Scientist: The target is phosphoribosylanthranilate isomerase from Flavobacterium: MKLKTEKVLSKTIAVKICGMKEADNILEIASLKPAYLGFIFARNSPRYFEGNMPKLPKSIQKVGVFVAETMETILEMVDKYDLQAVQLHGNESVFFCQELKEQLPTSVSIIKVFAVGTDFDFEILKPFEDCCDYYLLDTKGKFPGGNGTQFDWKILERYSSQKPFFLSGGIGVEDVSAVQKLMESRLPLDAIDCNSKLEFRAGIKNKEQCKQLLEYFN

The starting design is a 65-residue minibinder: MSREERERRRRLRKMARRAAKYLVKWTERFQGFVRAGAPVGTQLLALQYVLQTARELRGILRRLR

A model of the two together, with the target as the first chain:
Amino acid sequence: MKLKTEKVLSKTIAVKICGMKEADNILEIASLKPAYLGFIFARNSPRYFEGNMPKLPKSIQKVGVFVAETMETILEMVDKYDLQAVQLHGNESVFFCQELKEQLPTSVSIIKVFAVGTDFDFEILKPFEDCCDYYLLDTKGKFPGGNGTQFDWKILERYSSQKPFFLSGGIGVEDVSAVQKLMESRLPLDAIDCNSKLEFRAGIKNKEQCKQLLEYFN
Amino acid sequence: MSREERERRRRLRKMARRAAKYLVKWTERFQGFVRAGAPVGTQLLALQYVLQTARELRGILRRLR
Repeated sequence: MKLKTEKVLSKTIAVKICGMKEADNILEIASLKPAYLGFIFARNSPRYFEGNMPKLPKSIQKVGVFVAETMETILEMVDKYDLQAVQLHGNESVFFCQELKEQLPTSVSIIKVFAVGTDFDFEILKPFEDCCDYYLLDTKGKFPGGNGTQFDWKILERYSSQKPFFLSGGIGVEDVSAVQKLMESRLPLDAIDCNSKLEFRAGIKNKEQCKQLLEYFN
Repeated sequence: MSREERERRRRLRKMARRAAKYLVKWTERFQGFVRAGAPVGTQLLALQYVLQTARELRGILRRLR
């Protein structure tokens, strides 16, 4: 039996499973108790969510994902679906984020997404520090010279902010060792964000793969 | 003019002043990235935030017209 008081700086990290679409599948994955479930409100997404939200355990935070959406629509979806977080995945400005922050209930978090390539200056993030609760660093894009099947998280060594962040970009079960190595670092890595690598097809999560992933981090 | 319309216009004027403040800040920040020789992708992203903020301000001003 493993001791509860591990002396290592091994922090637990949350798992976010994004792109939930079908009610039965949502309930299946919710039974595994991920910290976050993501729902995409971009109409051109193959994972676009519409319809009724099933009743979920209170331990699960519902995250709405928006791309360049109007403030009015974001506020409407937050109220309609009782969202605990808003993920801004477009080119939303600091002005927009600040205005949204002022209109959201204080209990609703803002996650601002940045696409991070091989050559990225994290100073670009600084103006957002006071208008969002988390960054999401999306490393999915192919790096110059890469084959598109490998992660290169060395760029994260240049992250100097203390703001907690979600790591995203094609993370699946095969990436567990790399994530665990990042957890040994001093990076304020708060969660991993998973989507397509845990699916049978767009919008339909594979429960067994989700369970395997969660068992490493729950 | 109705009370509701006066309140709406007051809100829009406040938003315009804020957007203008962020536009100046982002323009200065963009200039800083250019002067420092930041990666071109970073310079383009900073420029995109300048443009986005300017479009937001323009939209607010059109609603005040």

How does it sit?

Colleague: The structures and binding changes all come from computation rather than experiment. The binder lays two helices against the target. Its M15, R18, A19 and Y22 in helix 1, with E56 and I60 in helix 2, surround target F95. Binder W26, F33, T42 and L45 gather around target I124, while binder Y49 meets target S93 and F128.

Scientist: What does A38L do in the binder's loop?

Colleague: Predicted binding is essentially unchanged. Alanine only grazes target D121, whereas leucine rests against it, and binder R29 gains a salt bridge to target E123. These additions bring no clear benefit, so the starting design remains the template, the best so far on which mutations are made.

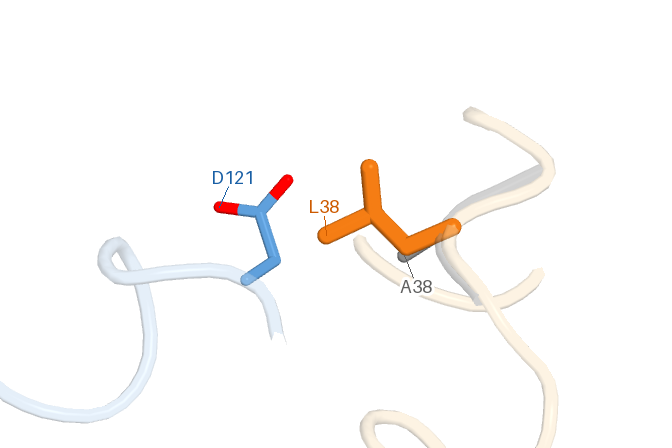
A38L beside target D121, with the old side chain gray, the new one orange and target residues blue. These views use one predicted model apiece and draw its polar contacts as dashes; the text goes by what most predictions agree on, which may be fewer bonds.

Scientist: And A19Y/Y49F, one mutation in each helix?

Colleague: That design scores far below the template and is dropped. Binder A19 lay against target F95, and binder Y49 against target S93 and F128, but now the binder cannot be placed reliably. Tyrosine may be too bulky for position 19, though this pair alone cannot show that.

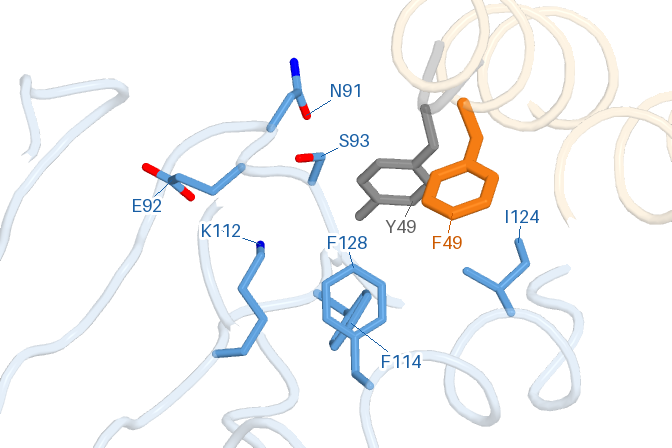
The Y49F mutation among target N91, E92, S93, F114, I124 and F128.

Scientist: What about F30V in helix 1?

Colleague: It is predicted to boost binding and becomes the template. Neither side chain keeps steady contact with the target, but binder Y49 now also reaches target N91, E92 and I124. The smaller valine may help indirectly, by letting the helices settle differently.

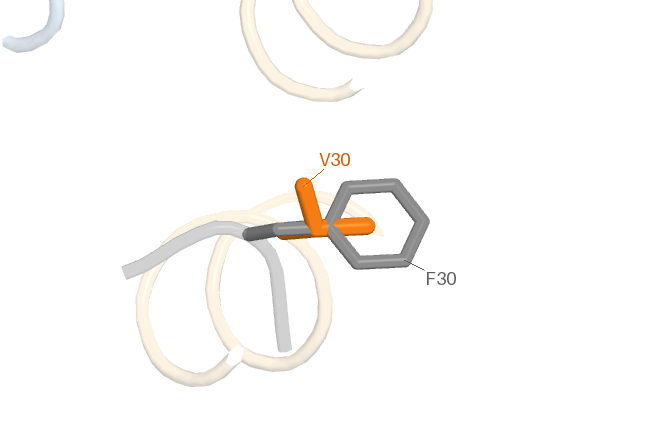
F30V, with no target residue near enough to draw.

Scientist: How does E56Y in helix 2 fare?

Colleague: Predicted affinity is much lower. Glutamate hydrogen-bonds to target S93 and leans on F95. Tyrosine keeps F95 and reaches target M71, but gives up that bond, and binder M15 and I60 come away from F95. The large ring probably disturbs the fit there.

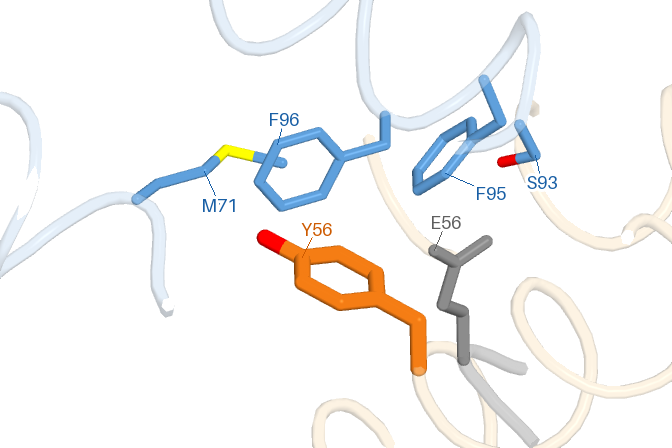
E56Y with target M71, S93, F95 and F96.

Scientist: What happens with A19P in helix 1?

Colleague: It is predicted to destabilize the complex severely. Proline touches target F95 as alanine did, but binder M15 loses that ring. Proline lacks the backbone NH needed for helical hydrogen bonding, so it may distort this stretch.

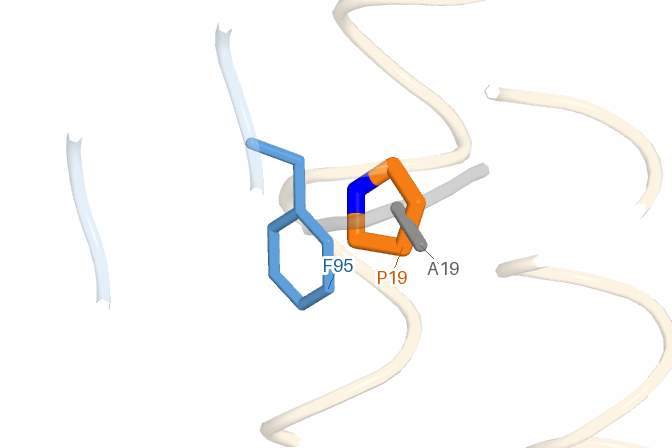
A19P beside target F95.

Scientist: And M15L/L45V, across the two helices?

Colleague: The pair scores below the template. Binder L15 retains methionine's contact with target F95 and adds E99. Binder V45 still meets target I124, but binder W26 and Y49 both lose it. Looser packing around I124 could be the cause, though neither mutation is tested alone.

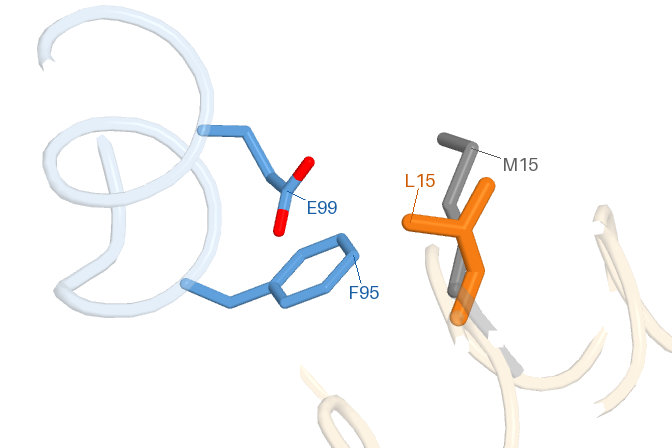
M15L with target F95 and E99.

Scientist: What does W26F do in helix 1?

Colleague: Predicted affinity holds about level, and the template keeps tryptophan. Its broad ring system spans target V94, I124, P127 and F128, while phenylalanine reaches only V94 and P127. Binder Y49 picks up target F114, which may compensate.

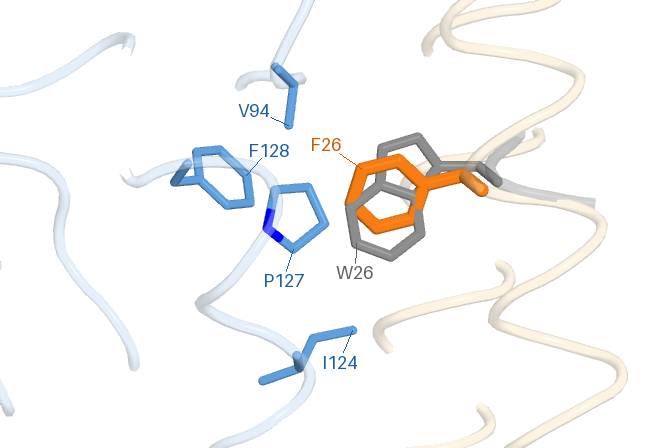
W26F with target V94, I124, P127 and F128.

Scientist: What about Y49F by itself?

Colleague: It scores about even with the template, so tyrosine stays. Without the hydroxyl, the ring trades target N91 for F114 and keeps E92, S93, I124 and F128. The hydroxyl seems dispensable, which points to A19Y as the likelier problem in the earlier pair.

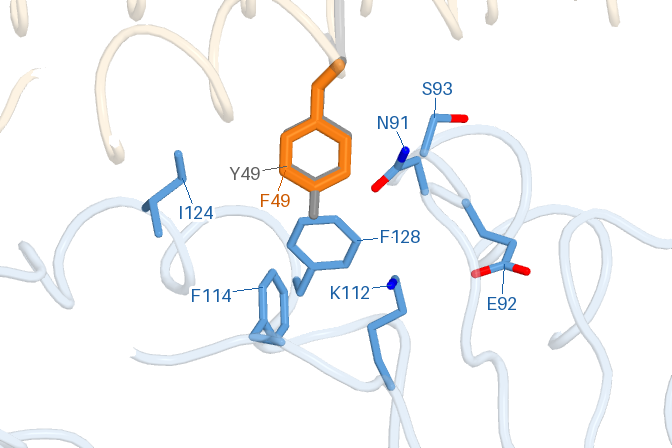
Y49F among target N91, E92, S93, F114, I124 and F128.

Scientist: And Q52H in helix 2?

Colleague: This mutation is predicted to diminish binding. Glutamine only brushes target N91 and S93. Histidine hydrogen-bonds to the backbone of N91, but binder Y49 loses target N91 and E92, so the new bond may come at the expense of neighboring packing.

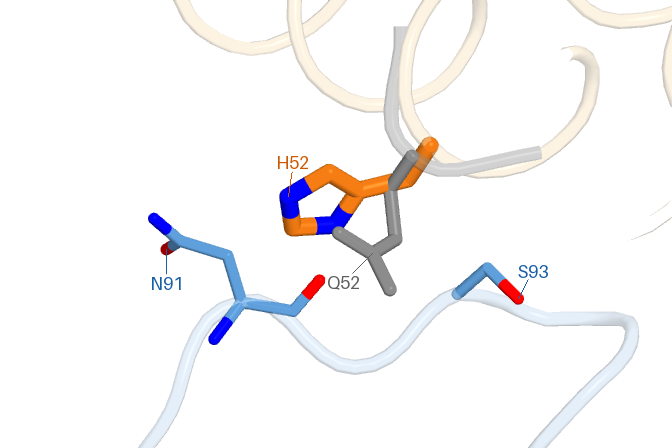
Q52H beside target N91 and S93.

Scientist: How does E56D/I60F fare in the same helix?

Colleague: It scores far below the template. Both positions still touch target F95, and aspartate preserves the hydrogen bond to target S93. Farther away, binder R29 loses its bond to the backbone of target E123, and binder Y49 leaves target I124. A shorter acid and a bulkier neighbor might shift the binder, but their effects cannot be separated.

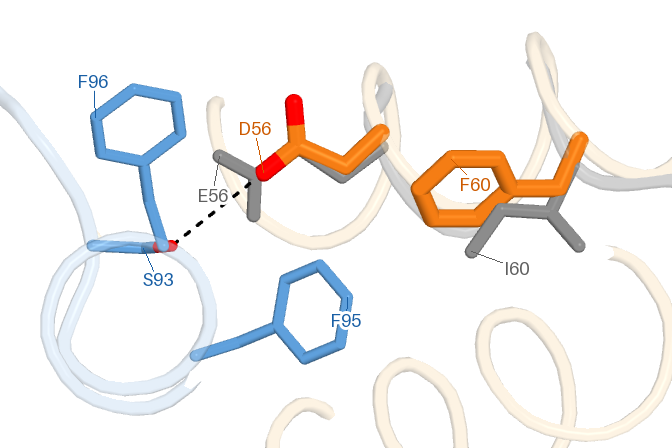
E56D/I60F with target S93, F95 and F96.

Scientist: What about L45R, also in helix 2?

Colleague: It is predicted to diminish binding sharply. Arginine keeps leucine's contact with target I124 and adds F120, but binder T42 loses I124, and binder Y49 loses target N91 and E92. A long, charged side chain probably suits this hydrophobic patch poorly.

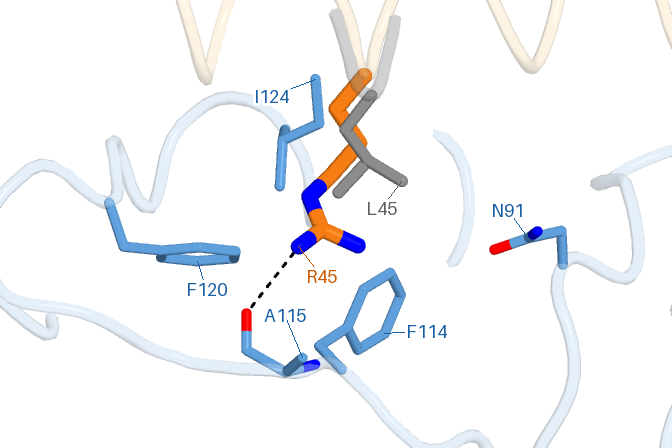
L45R among target N91, F114, A115, F120 and I124.

Scientist: And R18L/Y22F in helix 1?

Colleague: Predicted affinity is lower. Binder R18 formed salt bridges with target E99 and E102 and touched F95 and Q98, whereas leucine retains only F95. Binder F22 keeps tyrosine's contacts with target V94 and F95 and adds Q98. The lost charge pairing is a plausible cause, although the pair doesn't isolate it.

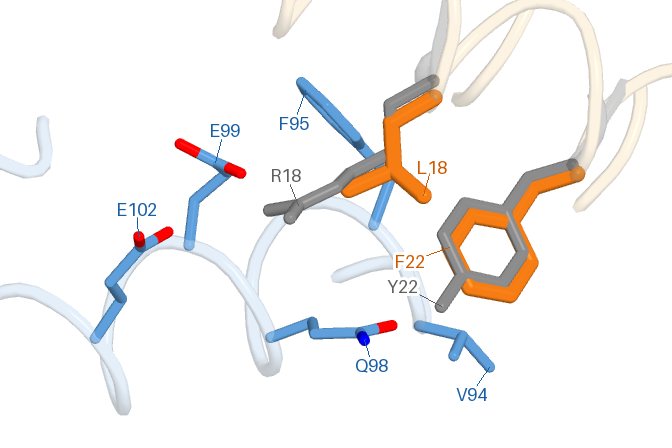
R18L/Y22F with target V94, F95, Q98, E99 and E102.

Scientist: What does A46S/E56K do in helix 2?

Colleague: It is predicted to destabilize the complex greatly. Binder A46 only skimmed target I124, while binder E56 bonded to target S93. The new design has no dependable placement from which to read contacts. Lysine reverses the charge and cannot accept a hydrogen bond as glutamate can, but serine may contribute too.

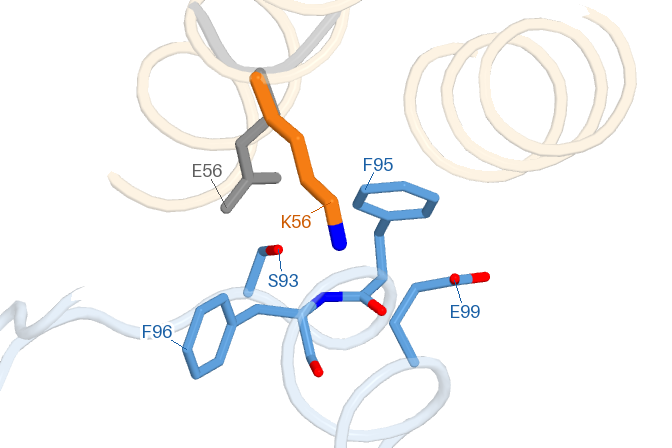
E56K laid onto the earlier design's pose, with target S93, F95, F96 and E99.

Scientist: How about Q48E/R63Q in that helix?

Colleague: This design scores above the template and replaces it. Binder residue 48 rests against target N91 before and after, and residue 63 has no lasting target contact in either form, so contacts don't explain the gain. Both mutations reduce the binder's considerable positive charge, which might matter.

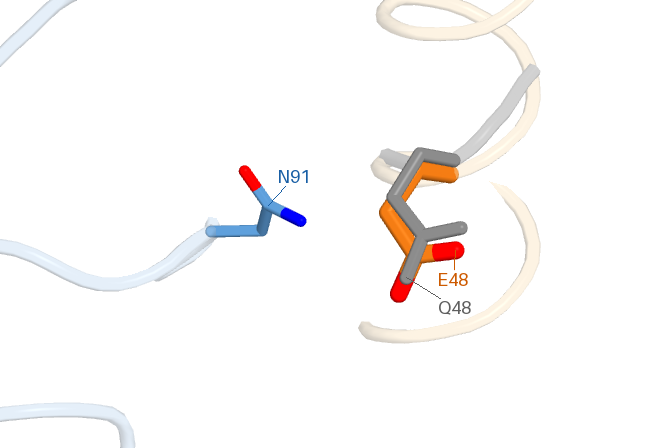
Q48E beside target N91.

Scientist: And Y49W?

Colleague: Predicted affinity is far lower. Tyrosine fitted among target N91, E92, S93, I124 and F128, but with tryptophan the binder's position becomes uncertain. Since phenylalanine is tolerated, the site probably has room for a single ring but not a fused pair.

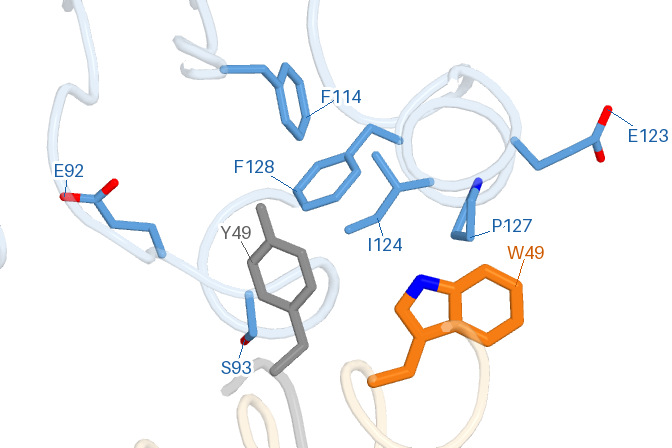
Y49W among target E92, S93, F114, I124 and F128.

Scientist: What happens with Y22V in helix 1?

Colleague: It is predicted to stabilize the complex, and it joins the template. Valine touches target V94 and F95 just as tyrosine did. A compact hydrophobic side chain may fit them more comfortably, though the unchanged partners leave the reason open.

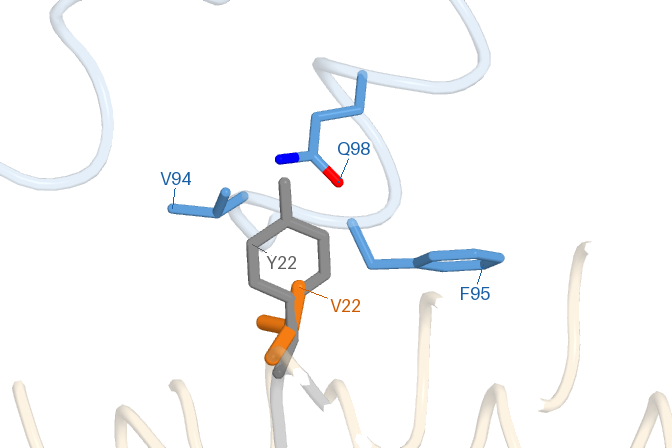
Y22V with target V94, F95 and Q98.

Scientist: And A19V, a helical turn away?

Colleague: That scores far below the template. Valine still meets target F95, but binder R18 loses target Q98, binder V22 loses target V94, and binder Y49 trades target S93 for F114. Together with the proline and tyrosine designs, this suggests a tight spot with little room beyond alanine's methyl group.

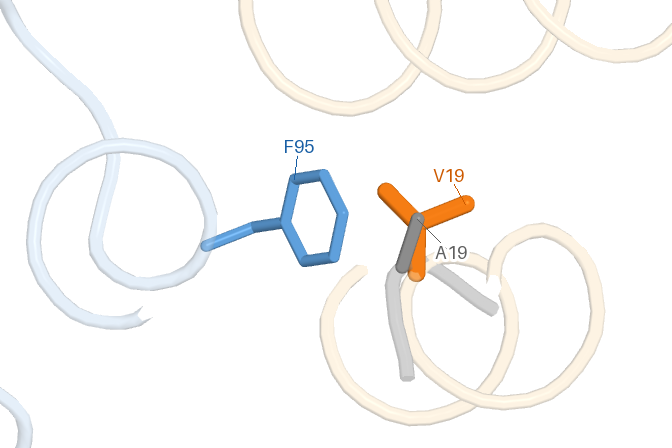
A19V beside target F95.

Scientist: Which design comes out best overall?

Colleague: The one carrying Y22V/F30V/Q48E/R63Q. Its predicted affinity is far higher than the starting design's, and its interface is modelled with confidence.

Its sequence is: MSREERERRRRLRKMARRAAKVLVKWTERVQGFVRAGAPVGTQLLALEYVLQTARELRGILRQLR

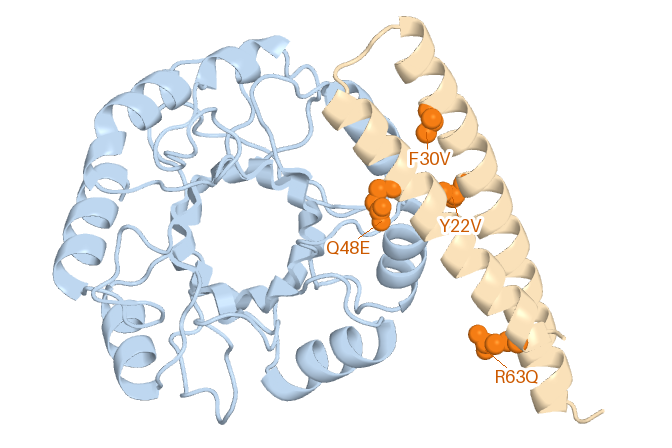
The final complex, with the target pale blue, the binder pale orange and side chains that differ from the start as orange spheres.

Scientist: So what does this target want from a binder?

Colleague: The predictions favor close hydrophobic packing around target F95, with alanine at binder position 19 and valine at 22, supported by M15 and I60. At the rim, they favor keeping binder R18 paired with target E99 and E102, and binder E56 bonded to target S93. The evidence for M15, R18 and I60 comes only from paired mutations.

Around target I124 and F128, they favor leucine at binder position 45, tryptophan or phenylalanine at 26, and tyrosine or phenylalanine at 49. Binder R29 and T42 add hydrogen bonds to the target's backbone. Valine at binder position 30 is preferred without steady target contact, and E48 and Q63 are preferred as a pair.

The binder changes to avoid are bulk or proline at 19, arginine at 45, tryptophan at 49, histidine at 52 and replacement of E56. In these predictions, a new contact seldom pays when it disturbs the packing already in place.